Side-chain swaps in a nanobody against a NifU N-terminal domain protein

The target is a bacterial NIF system FeS cluster assembly NifU N-terminal domain-containing protein.

Target sequence: MHDETSARTFAEHSQNFQEMVSRVERYGVLEKPDGYGKRVGDCGDTVELFLSVRGGQLQLVTFKVEGCTNTVACANTVSYLMEGRILSDAWQLTPENVIDFLETLGTDHHHCAELAVGAFYNALADYNRRQLEPWKKPYPQR

Starting nanobody, numbered sequentially rather than by an antibody scheme: QVQLVESGGGLVQAEGSLRLSCLVSGDIGLFVLGGWYRQAPGKQREFVARINDVGNTDYADSVRGRFTISKDNSKKTLYLQMGSLQPEDTAVYYCRLISSRSYWGQGTQVTVSS

All structures and binding outcomes described here are predicted by computation, and none is measured.

The first candidate carries L30F in CDR1, where Leu30 rests against target Arg85, Asp89 and Gln92. Predicted binding is improved, and this candidate becomes the template, the design on which further swaps are made. Phe30 keeps those contacts and also reaches target Met82 and Leu93, suggesting that the ring fills a hydrophobic recess more fully than leucine.

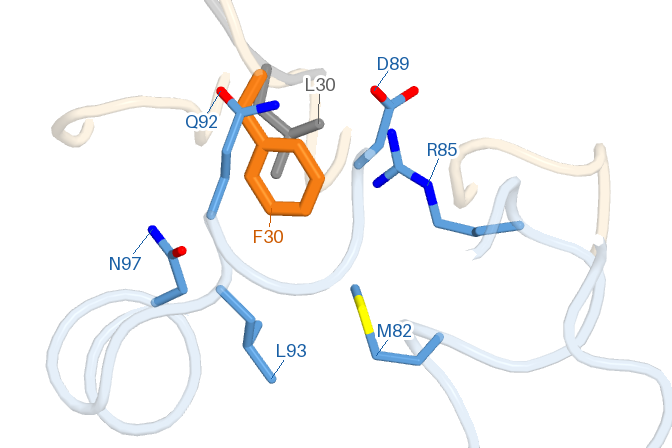
L30F near target Met82, Arg85, Asp89, Gln92 and Leu93, with the old side chain gray, the new one orange and target residues blue. Here and below, any dashes link polar atoms that lie close in one sampled model; the discussion ignores those that don't recur across predictions.

The next candidate combines Y59A in CDR2 with R96Y in CDR3. The Tyr59 backbone hydrogen-bonds to target Gln15, while Arg96 bonds to the backbone of target Asp100 and forms a salt bridge with Glu103. Predicted binding is greatly reduced. Ala59 only grazes Gln15, and Tyr96 finds no lasting partner. Losing the charge pair is a plausible cause, although either swap could contribute.

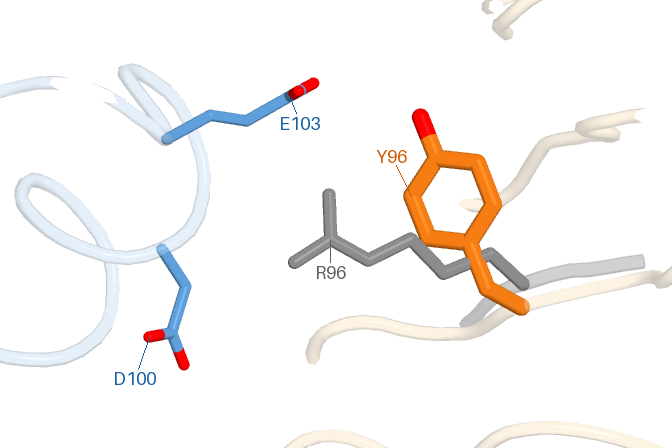
R96Y beside target Asp100 and Glu103.

D58T and R101S are tried together. Binder Asp58 lies near the similarly charged target Glu19, and binder Arg101 only brushes target Asp100. The pair is predicted to stabilize the complex, and both swaps enter the template. Thr58 lightly touches target Gln15, Glu19 and Tyr80, while Ser101 stays marginal. Relief of charge repulsion is a likely explanation, but neither swap is tested alone.

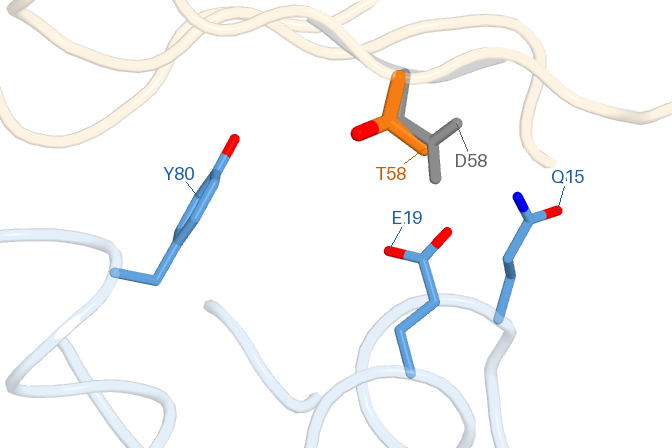
D58T with target Gln15, Glu19 and Tyr80.

V54D changes a CDR2 valine that sits against target Gly84. Predicted binding is sharply reduced. Asp54 makes only glancing contact with target Glu83, and binder Asn52 and Asn56 lose their hydrogen bonds to target Tyr80. Repulsion between the acidic side chains may displace this part of the loop.

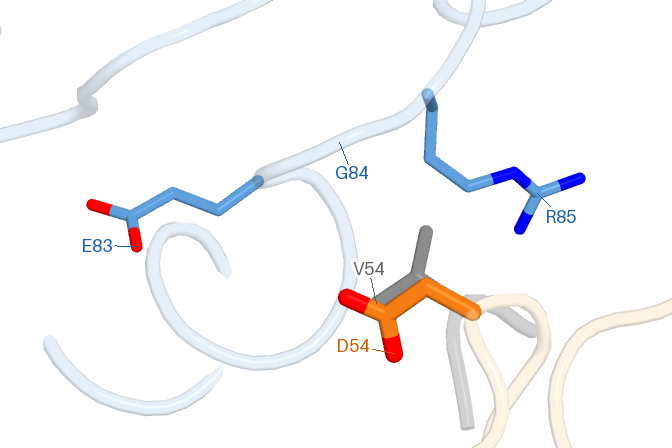
V54D next to target Glu83, Gly84 and Arg85.

Another candidate pairs V32L with R50W. In CDR1, Val32 contacts target Leu81 and Asn97. In CDR2, Arg50 hydrogen-bonds to target Asn16 and Tyr80, lies against Phe101 and forms a salt bridge with Glu19. These swaps are predicted to destabilize the complex severely, and the nanobody cannot be placed reliably. Tryptophan lacks arginine's charge and leucine may crowd the valine site, so either could be responsible.

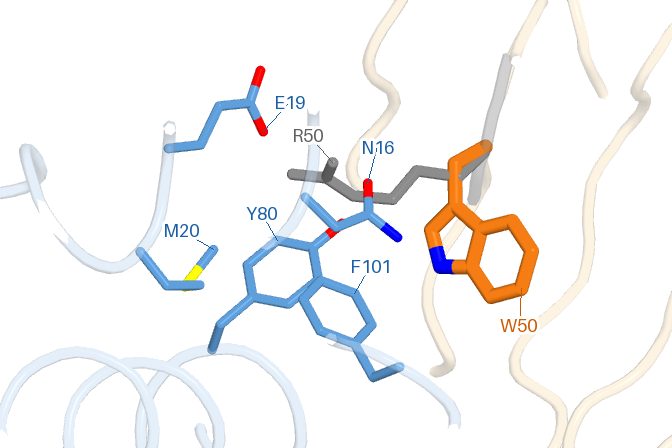
R50W overlaid on the template's pose, near target Asn16, Glu19, Tyr80 and Phe101.

L33R and R96S alter the CDR1 leucine touching target Phe101 and the arginine that engages target Asp100 and Glu103. Predicted binding is far below the template's, with no dependable bound arrangement. The pair puts a charge beside an aromatic ring and removes one from an acidic patch, both plausibly costly.

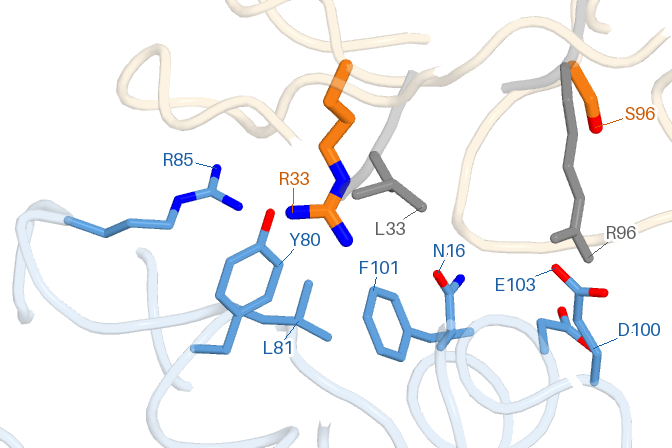
L33R and R96S overlaid on the template's pose, near target Tyr80, Asp100, Phe101 and Glu103.

F30L, a return to the starting residue, comes with I98L. Phe30 occupies the site at target Met82 and Leu93, and Ile98 in CDR3 leans on target Asp100 and Phe101. A large reduction in predicted binding follows. Leu30 no longer reaches Met82 or Leu93, whereas Leu98 keeps isoleucine's partners. Binder Val32 also loses target Asn97. The reversal probably explains part of the drop, and leucine's different branching at position 98 may add to it.

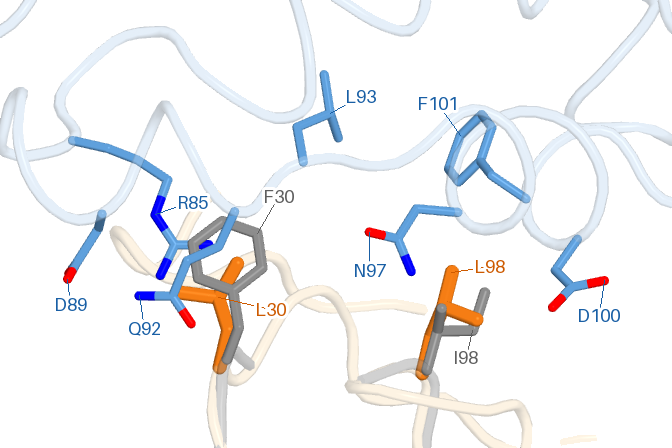
F30L and I98L with target Arg85, Gln92, Leu93, Asp100 and Phe101.

N52I replaces a CDR2 asparagine that lies against target Tyr80 and hydrogen-bonds to its backbone. Predicted binding is essentially unchanged, and the swap is not kept. Ile52 still contacts Tyr80, though the hydrogen bonds from binder positions 52 and 56 disappear. Nonpolar contact, including a new one between binder Val54 and target Arg85, may compensate.

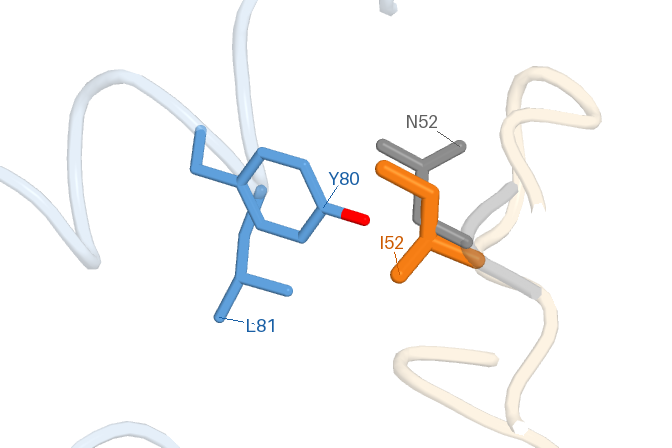
N52I beside target Tyr80 and Leu81.

F30N puts a small amide in place of the ring contacting target Met82, Arg85, Asp89, Gln92 and Leu93. It is predicted to destabilize the complex strongly, leaving the nanobody's position uncertain. Asparagine is probably too short and polar for this partly hydrophobic site.

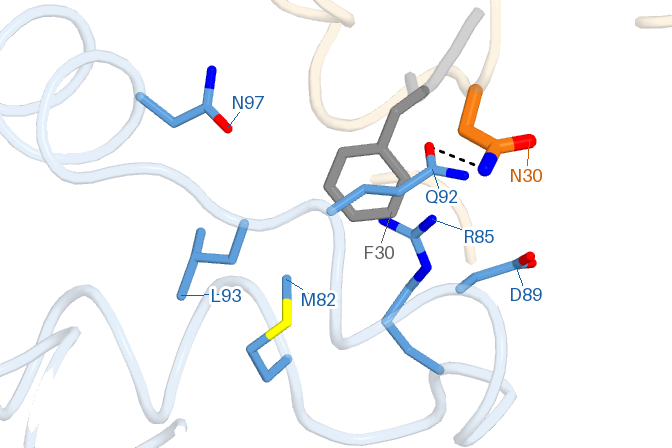
F30N among target Met82, Arg85, Asp89, Gln92 and Leu93.

N52T and D53E change neighbors in CDR2, where Asn52 bonds to target Tyr80 and Asp53 forms a salt bridge with target Arg85. Predicted binding stays about level, so the template is retained. Thr52 and Glu53 touch the same partners, but without the hydrogen bond or salt bridge, suggesting that neither interaction is essential.

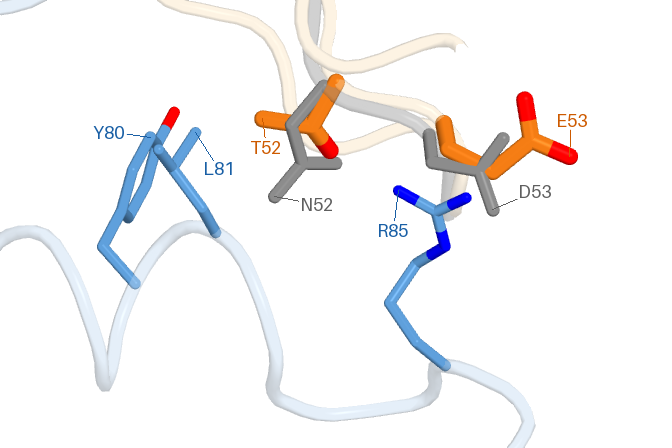
N52T and D53E with target Tyr80, Leu81 and Arg85.

F30V with R50K shortens both the residue reaching target Met82 and Leu93 and the one linking target Asn16, Glu19 and Tyr80. Predicted binding is much reduced, and no trustworthy complex emerges. Valine likely underfills its site, while lysine keeps the charge but may not reproduce arginine's spread of hydrogen bonds. Their effects cannot be separated.

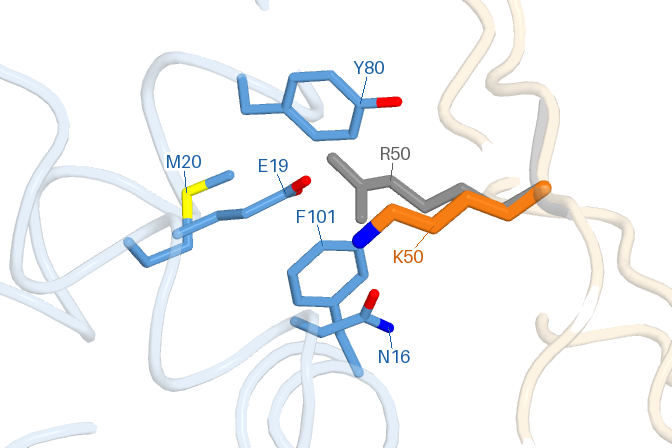
R50K overlaid on the template's pose, near target Asn16, Glu19, Tyr80 and Phe101.

R96S is next made alone, removing the side chain that bonds to target Asp100 and Glu103. Predicted binding falls steeply. Ser96 has no persistent contact, and new ones from binder Ile98 to target Asn97 and binder Ser102 to target Asp100 do not make up the loss. This isolates Arg96 as important, probably through its salt bridge and hydrogen bond.

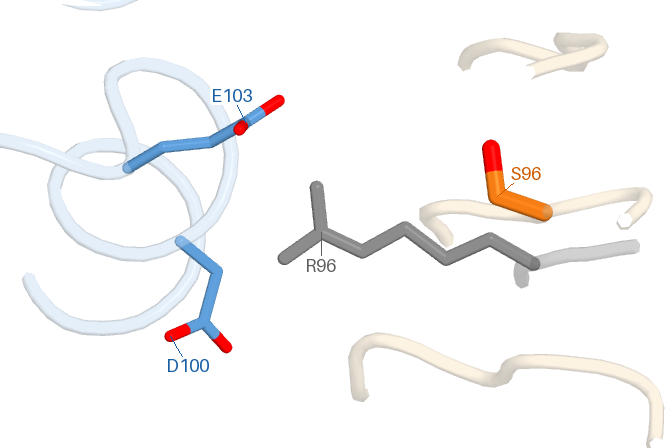
R96S beside target Asp100 and Glu103.

F30Y adds a hydroxyl to the ring near target Met82 and Leu93, and the accompanying N56S changes a CDR2 residue whose backbone bonds to target Tyr80. Together they are predicted to destabilize the complex greatly. Tyr30 retains target Arg85, Asp89 and Gln92 but loses Met82 and Leu93, and Ser56 scarcely meets Tyr80. The hydroxyl may be poorly suited to the recess, though N56S could share the cost.

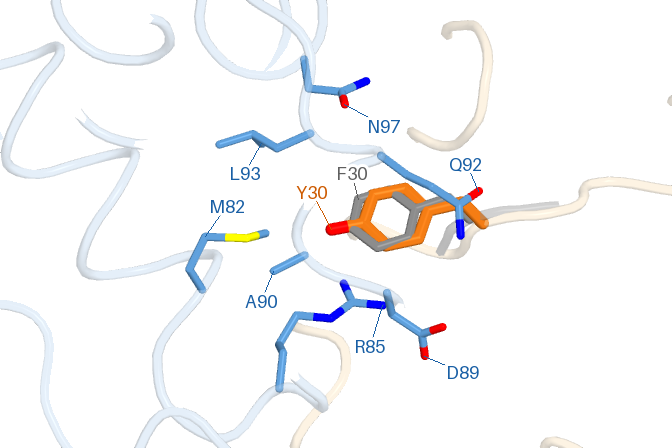
F30Y among target Met82, Arg85, Asp89, Gln92 and Leu93.

R50E and R96K exchange the arginines paired with target Glu19 and Glu103, respectively. Predicted binding is heavily reduced, with no well-defined placement. Glu50 would face a like charge, and Lys96, although positive, may not match arginine's hydrogen-bonding geometry.

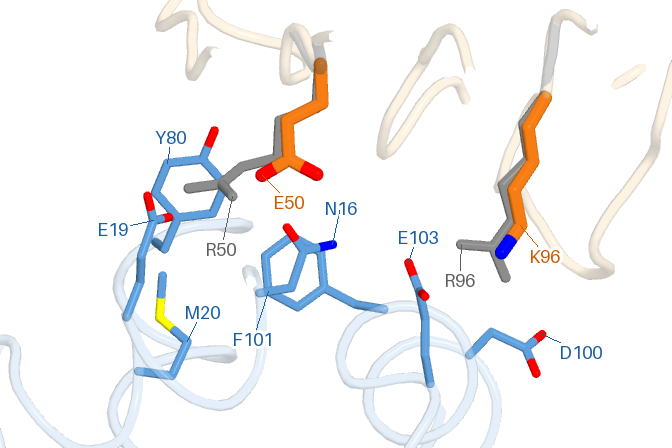
R50E and R96K overlaid on the template's pose, near target Asn16, Glu19, Asp100 and Glu103.

V32D introduces a carboxylate where valine meets target Leu81 and Asn97. This swap alone greatly reduces predicted binding, and the bound orientation becomes unclear. The likely penalty is burial of a charge against the target's leucine.

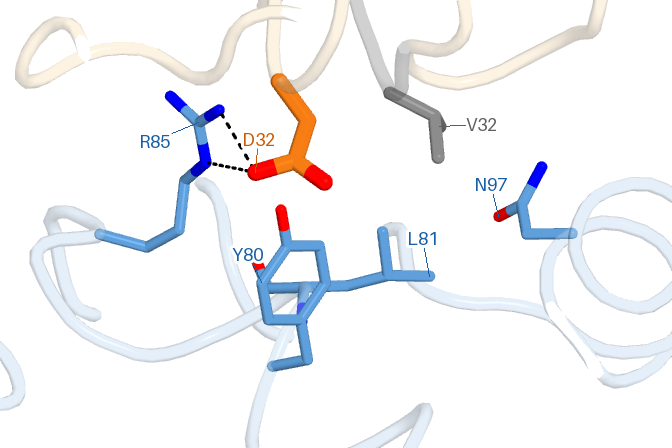
V32D with target Tyr80, Leu81, Arg85 and Asn97.

I98V trims a methyl group from the side chain resting on target Asp100 and Phe101. Predicted binding is reduced, though less than with V32D. Val98 keeps Asp100 but falls short of Phe101, which suggests that reaching the aromatic ring matters.

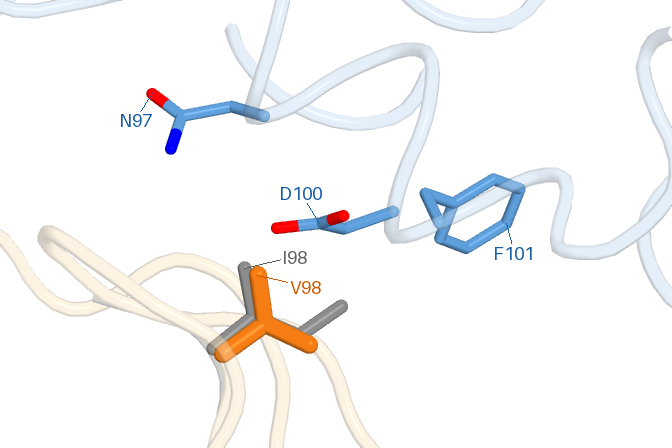
I98V near target Asn97, Asp100 and Phe101.

R50Y and I98R change residues that both touch target Phe101, with Arg50 also bonding to target Asn16, Glu19 and Tyr80. The complex is predicted to be far less stable, and its geometry is unresolved. Tyrosine cannot supply the salt bridge, and Arg98 would bring bulk and charge to a nonpolar contact, so both may contribute.

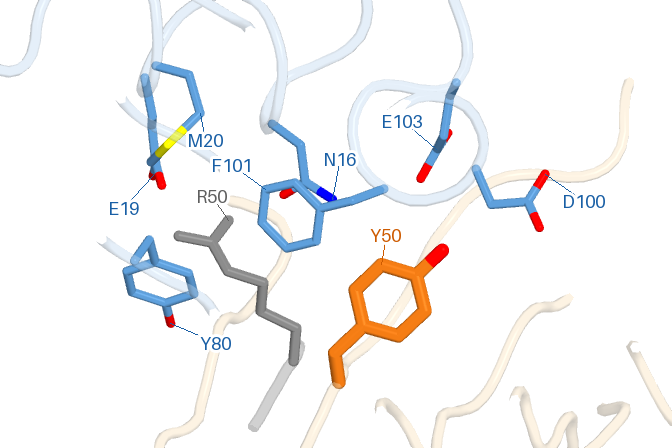
R50Y with target Asn16, Glu19, Tyr80 and Phe101.

The best design overall is the third candidate, which carries L30F, D58T and R101S. Its predicted binding is greatly improved over the starting nanobody, and its interface is modelled with confidence.

Final sequence: QVQLVESGGGLVQAEGSLRLSCLVSGDIGFFVLGGWYRQAPGKQREFVARINDVGNTTYADSVRGRFTISKDNSKKTLYLQMGSLQPEDTAVYYCRLISSSSYWGQGTQVTVSS

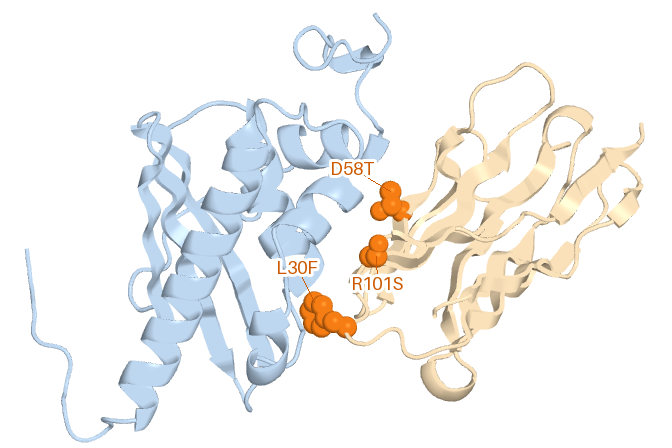
The final complex, with the target pale blue, the binder pale orange and the L30F, D58T and R101S side chains as orange spheres.

Against this target, the predictions favor closely fitted hydrophobic side chains alongside arginines that face acidic residues. Binder position 30 does best with phenylalanine, which reaches target Met82 and Leu93. Valine suits position 32 against target Leu81 and position 54 against Gly84, and isoleucine suits position 98 against Phe101. Binder Arg96 is favored opposite target Asp100 and Glu103. Binder Arg50, paired with target Glu19, and binder Leu33, on target Phe101, also appear worth keeping, although they are changed only in paired swaps. The same caution applies to the preference for small neutral residues at binder positions 58 and 101.

Binder positions 52 and 53 tolerate the replacements tried, without a predicted gain. The predictions disfavor aspartate at 32 or 54, a smaller or more polar residue at 30, a shorter side chain at 98, and designs that give up Arg50 or Arg96.